# Case study: a minibinder against an ArsR-type helix-turn-helix protein

The target was a bacterial HTH ArsR-type domain-containing protein, and the starting design was a helical minibinder of 93 residues.

Target sequence: MPLDIDEIIKALSHPVRRDMLRWLKEPEKYFVEQDHPFEIGVCAGKFDQRTGLSQSTVSVHLATLQRAGLVTSRRVGQWNFFKRNEETIQAFLDQLGDEL

Starting design: SEALEELLKELMADDGPAQQALGEVVVKFFGDDADEFAEESDEQQLERLIELFEKISEEEIGQLVAELRALIADPDASSQDFVDVAADYLEAQ

The binder's second helix lay against the target helix spanning Gln55 to Arg67. Binder Asp32 and Asp35 formed salt bridges with target Lys10 and Arg17, while binder loops reached the target strands carrying Arg75 and Trp79. All structures and effects on binding were computational predictions, not measurements.

## Round 1: D15L, V26Y, S78Q

With D15L, V26Y and S78Q, the model judged binding far less likely. Binder Leu15 packed against target Gln55 and Trp79, and binder residue 78 remained peripheral. Tyr26 on the binder's second helix lost valine's contact with target Val60. The ring may have fitted poorly there, although its effect was not isolated.

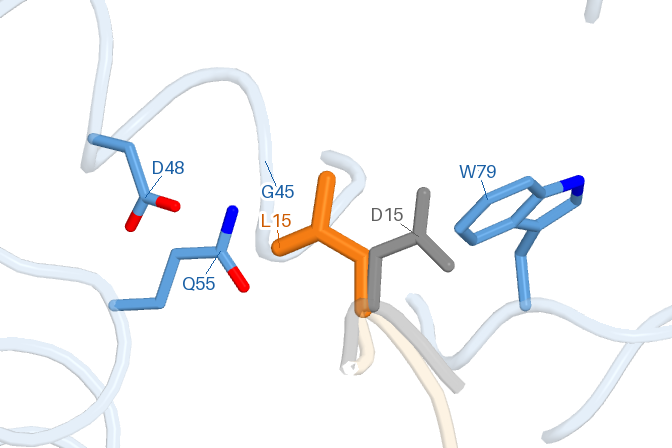
D15L beside target Gly45, Gln55 and Trp79, with the old side chain gray, the new one orange and target residues blue. Here and below, any dashes link polar atoms that lie close in one sampled model; only those that persist from model to model count as bonds in the text.

## Round 2: P17V, Q19G

P17V and Q19G made the design far more likely to bind, by the model, and both entered the working design. Binder Pro17 had only grazed the target. Valine packed against target Arg75, Gln78 and Trp79 and formed a backbone-to-backbone hydrogen bond with Gln78, plausibly using the amide hydrogen that proline lacks.

Binder Gly19 gave up glutamine's hydrogen bonds to target Gln55 and Ser59, but binder Met12 gained a backbone bond to target Ser56. Removing bulk may have let the chains settle closer.

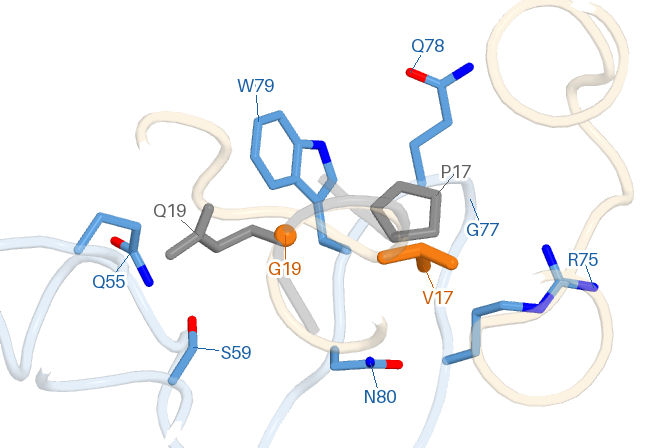
P17V and Q19G with target Gln55, Ser59, Arg75, Gln78 and Trp79.

## Round 3: L11F, F29Y

L11F and F29Y left the predicted likelihood of binding about the same and were not kept. Neither position held a steady contact before or after. Binder Val17 lost some packing and binder Gln20 gained a hydrogen bond to target Ser73, changes that perhaps offset each other.

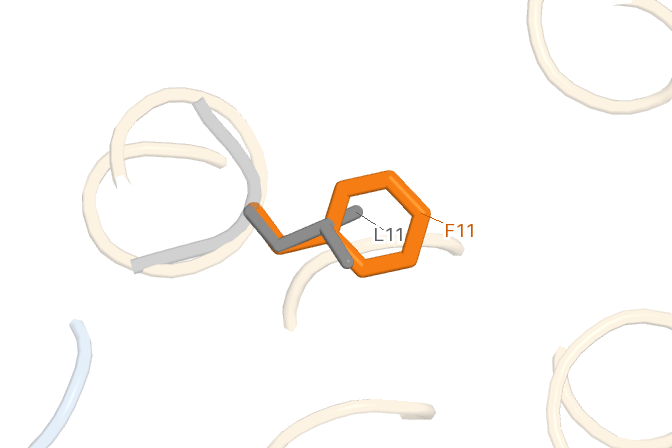
L11F, with no target residue close enough to draw.

## Round 4: F30L, E59A, A86V

After F30L, E59A and A86V, modelled binding was about as likely as before, so the working design stood. None of these helical positions engaged the target with either side chain.

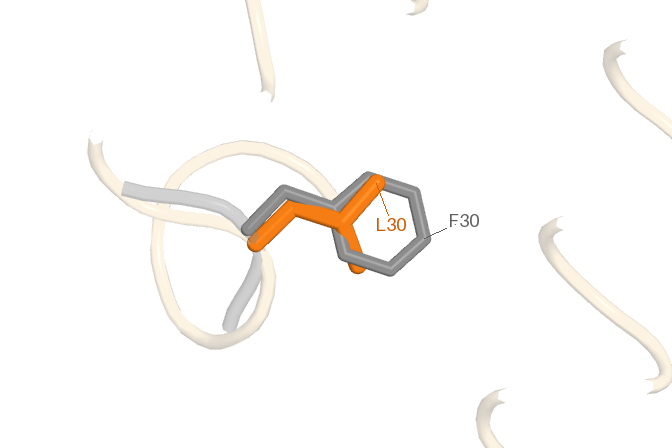
F30L, with no target residue nearby.

## Round 5: E2S, E60Q, A86V

E2S, E60Q and A86V made little difference to the predicted chance of binding and were set aside. They removed two negative charges, but all three sites lay outside the interface.

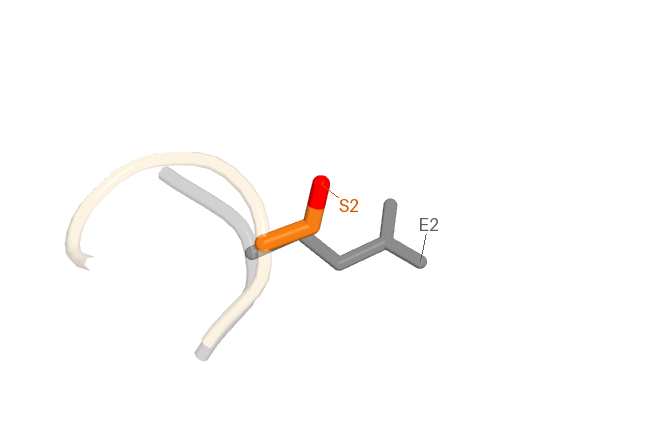
E2S, with no target residue within drawing range.

## Round 6: E2S, F29Y, F30L

Combining E2S, F29Y and F30L gave a design more likely to bind, according to the model, and it became the working design. None of the three touched the target steadily. Elsewhere, binder Ser79 gained a hydrogen bond to target Asn80, and binder Asp42 lost one to target Ser54. Each edit had already appeared in a neutral round. Together they may have adjusted the binder's own packing, but the contacts did not explain the gain.

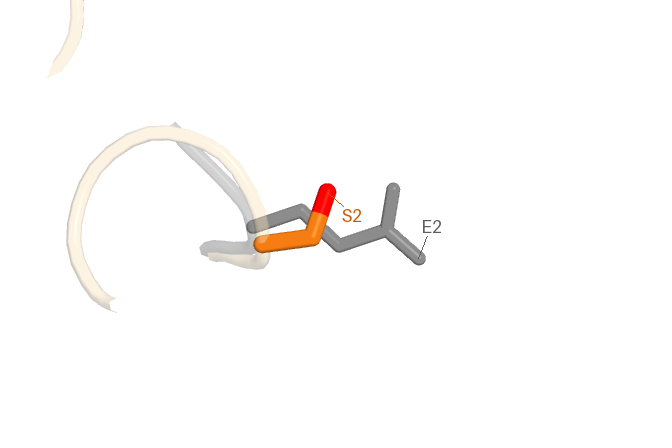
E2S, shown without neighboring target residues.

## Round 7: D35E, D42H

The model found binding about equally likely with D35E and D42H, and neither was retained. Binder Glu35 preserved the salt bridge to target Arg17, suggesting that charge mattered more than length. Binder His42 lost only aspartate's faint contact with target Ser54 and Ser56.

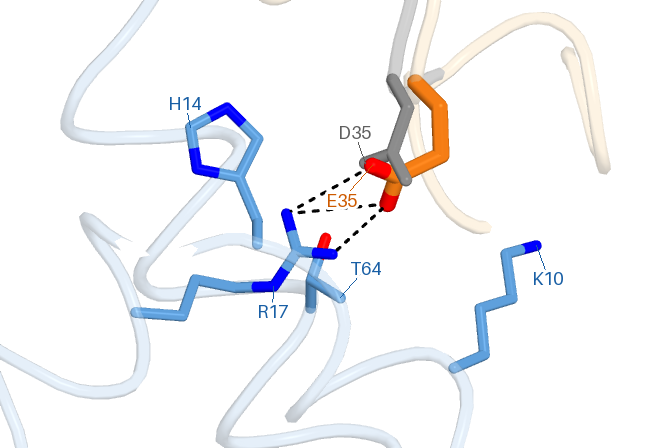
D35E near target Lys10, His14 and Arg17.

## Round 8: Q20I, D35K, Q45N

Q20I, D35K and Q45N made predicted binding far less likely and were discarded. Binder Ile20 still packed but could not hydrogen-bond to the backbone of target Ser59. Binder Lys35 reversed a charge and lost the salt bridge to target Arg17. Binder Asn45, a methylene shorter than glutamine, no longer bonded to target Ser56 and Thr57. Any of these polar losses could have contributed.

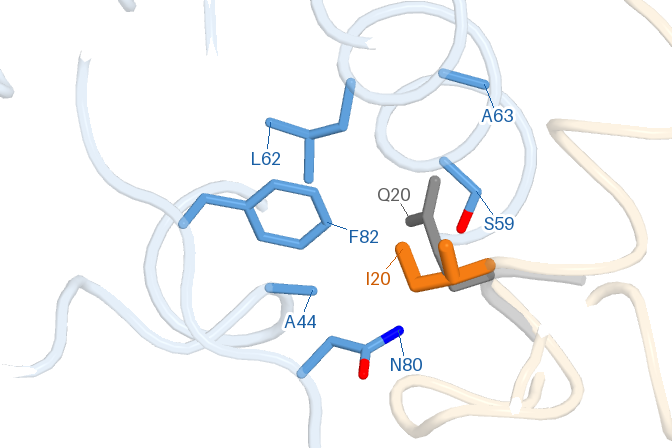
Q20I among target Ala44, Ser59 and Phe82.

## Round 9: G23Y, P75E

A design bearing G23Y and P75E was far less likely to bind in the model and was dropped. Binder Gly23 had skimmed the target helix, whereas tyrosine pressed against its Ser56, Ser59 and Val60. Binder Glu75 added a backbone hydrogen bond to target Arg75, but binder Met12 lost its hold on target Ser56. The ring may have wedged the surfaces apart.

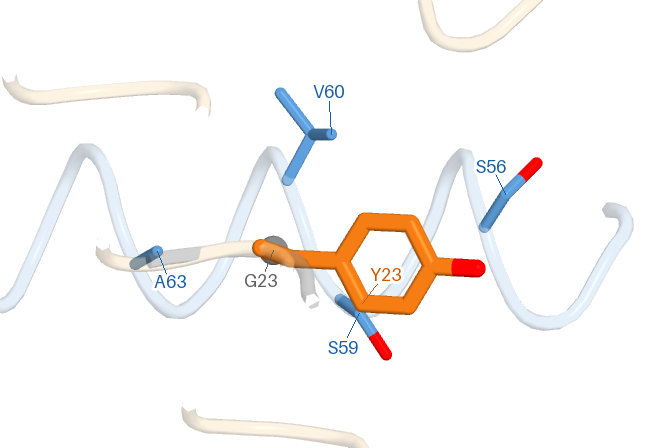
G23Y facing target Ser56, Ser59, Val60 and Ala63.

## Round 10: D14L, V17T, G19H

D14L, V17T and G19H sharply lowered the modelled likelihood of binding and were not adopted. Binder residue 14 stayed marginal. Binder Thr17 kept the backbone bond to target Gln78 but lost valine's packing. Binder His19 bonded to target Gln55 and Ser59, much as the original glutamine had, while the backbone bond between binder Met12 and target Ser56 disappeared. This again suggested that bulk at position 19 hindered close approach.

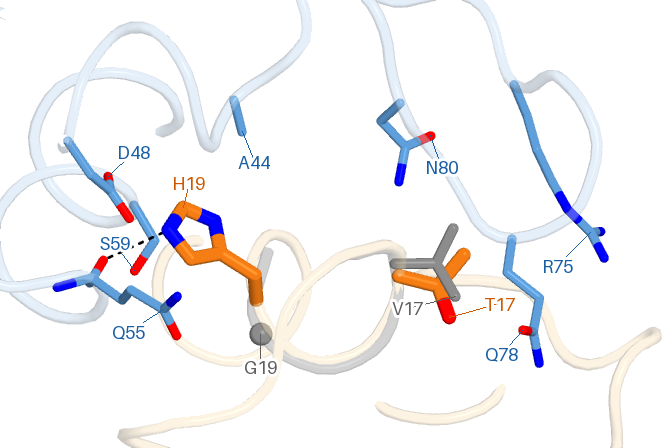
V17T and G19H with target Gln55, Ser59, Arg75 and Gln78.

## Round 11: G23S, D42N

With G23S and D42N, binding became far less likely by the model, and the working design was unchanged. Both added hydrogen bonds: binder Ser23 to the backbone of target Val60, and binder Asn42 to target Ser54 and Ser56. However, binder Gln20 stopped packing against target Ser59, and binder Ser79 lost target Asn80. Since position 42 had tolerated histidine, crowding at 23 seemed the likelier cause.

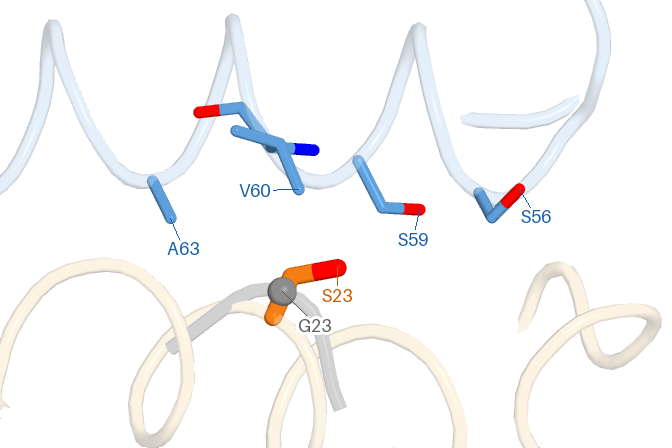
G23S opposite target Ser59, Val60 and Ala63.

## Round 12: E5R, D15G, V17D

E5R, D15G and V17D yielded a design predicted less likely to bind, which was not kept. Binder residue 5 stayed off the interface, and binder Gly15 surrendered packing against target Gly45, Gln55 and Trp79. Binder Asp17 gained a salt bridge to target Arg75 and a hydrogen bond to target Asn80, yet lost Trp79. The new polar contacts apparently did not repay the lost packing.

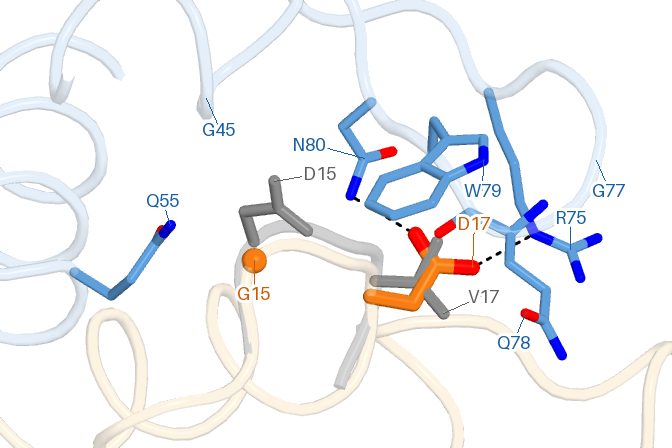
V17D and D15G near target Gly45, Gln55, Arg75 and Trp79.

## Round 13: D15W, Q20F, E24I

Under D15W, Q20F and E24I, the computed likelihood of binding hardly moved, and the working design remained. Binder Trp15 spread across a broader target patch, including Ala44, Asp48 and Val58, and binder Phe20 reached target Leu62, Ala63 and Gln66. Hydrogen bonds from binder Gln20 to target Ser59 and from binder Glu24 to target Gln66 were lost. Aromatic packing may have roughly balanced them.

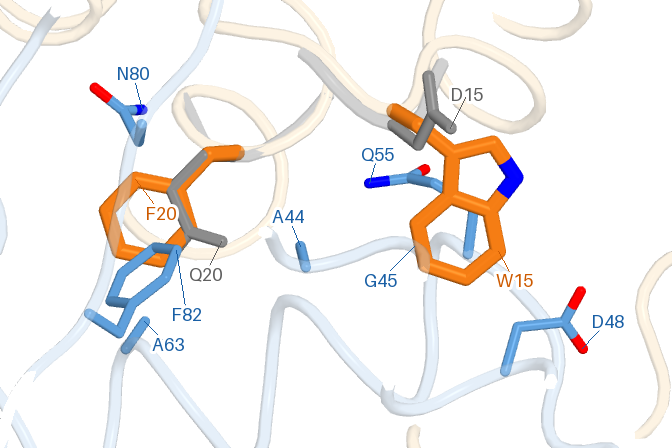
D15W and Q20F with target Ala44, Asp48, Gln55, Ala63 and Phe82.

## Round 14: G16W, V17Q, E39H

G16W, V17Q and E39H left the design far less likely to bind, by the model, and were rejected. Binder Trp16 leaned on target Gln78. Binder Gln17 hydrogen-bonded to target Arg75 but no longer packed against Gln78 or Trp79, while binder His39 maintained the bond to target His14. Losing valine's fit or the loop glycine's flexibility could have been responsible.

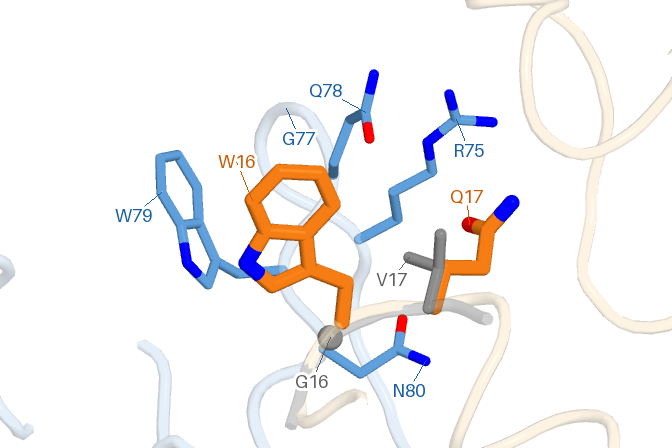
V17Q and G16W beside target Arg75, Gln78 and Trp79.

## Round 15: A13S, V17P

Given A13S and V17P, the model rated binding less likely, and neither was carried forward. Binder residue 13 brushed target Gln55 in both forms. Restoring binder Pro17 removed the backbone bond to target Gln78 and the packing against Gln78 and Trp79, which supported a contribution from valine in round 2.

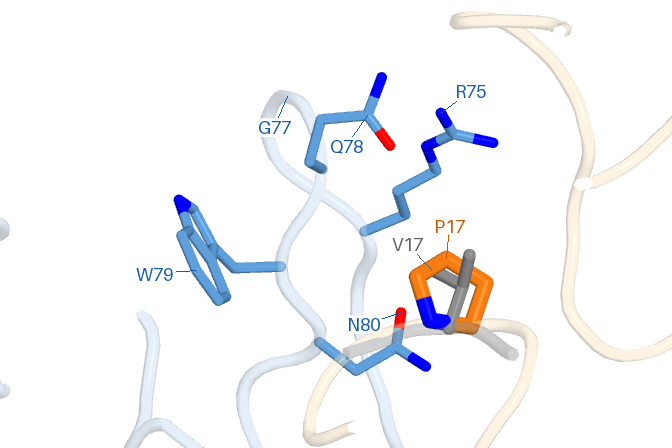
V17P near target Arg75, Gln78 and Trp79.

## Round 16: V17D, A38L

V17D and A38L reduced the predicted likelihood of binding and were left out. Binder Asp17 again paired with target Arg75 and lost target Trp79; stripping water from its carboxylate may have been costly. Binder Leu38 added packing against target His61 but lost alanine's backbone bond to target Thr57.

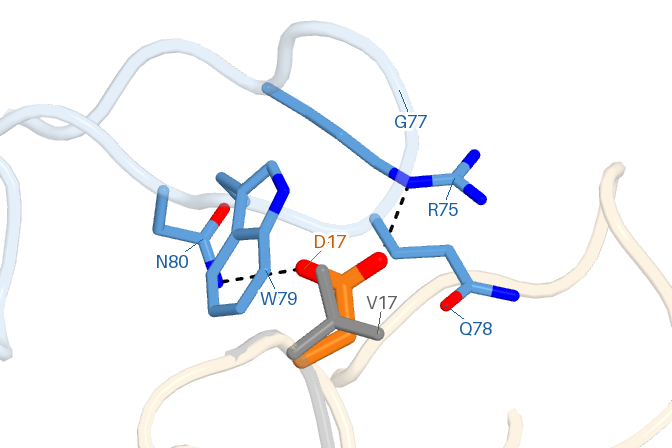
V17D with target Arg75, Gln78, Trp79 and Asn80.

## Round 17: A38S, D42E

With A38S and D42E, the design was about as likely to bind in the model, and the edits were not taken up. Binder Ser38 kept the backbone bond to target Thr57 but lost contact with target Val60, while binder Glu42 reached target Ser54, apparently an even exchange.

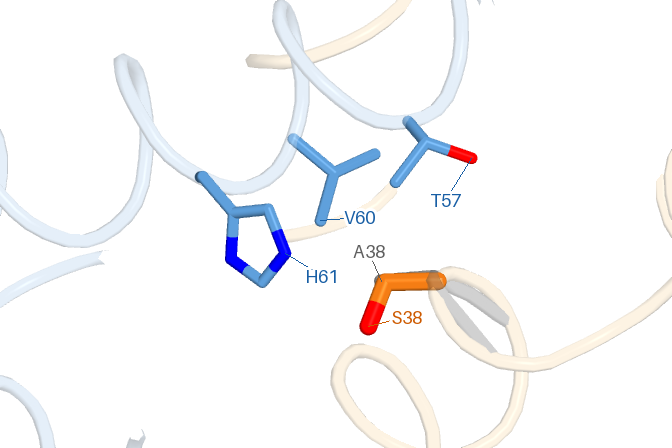
A38S beside target Thr57, Val60 and His61.

## What the target wanted from a binder

The best design came from round 6 and carried E2S, P17V, Q19G, F29Y and F30L. It was predicted far more likely to bind than the start, with a confidently modelled interface.

Final design: SSALEELLKELMADDGVAGQALGEVVVKYLGDDADEFAEESDEQQLERLIELFEKISEEEIGQLVAELRALIADPDASSQDFVDVAADYLEAQ

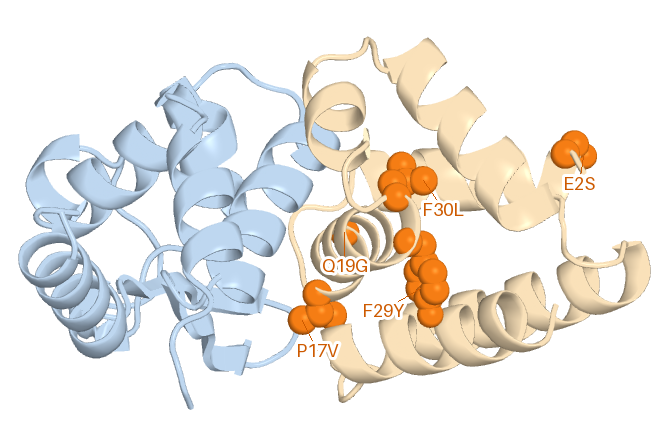
The final complex, with the target pale blue, the binder pale orange and side chains that differ from the start as orange spheres.

Because edits came in groups, preferences at single positions remained inferences. The predictions favored a compact hydrophobic valine at binder position 17, packed against target Arg75, Gln78 and Trp79 with its backbone free to hydrogen-bond. They also favored glycine at binder positions 19 and 23, close against the target helix.

Around these, the favored design kept nonpolar binder Met12 against target Ser56, binder Val26, Phe37 and Ala38 around target Val60, and binder Val27 against target Ala63 and Arg67. Its polar anchors included an acid at binder position 35 for target Arg17 and glutamine at 45 for target Ser56 and Thr57. Binder positions 15 and 20 accepted aromatic rings without a net gain.

The predictions argued against proline or polar side chains at binder position 17 and added bulk at 19 or 23, even where new hydrogen bonds formed. Less certainly, they disfavored tyrosine at 26, a positive charge at 35 and a shorter side chain at 45.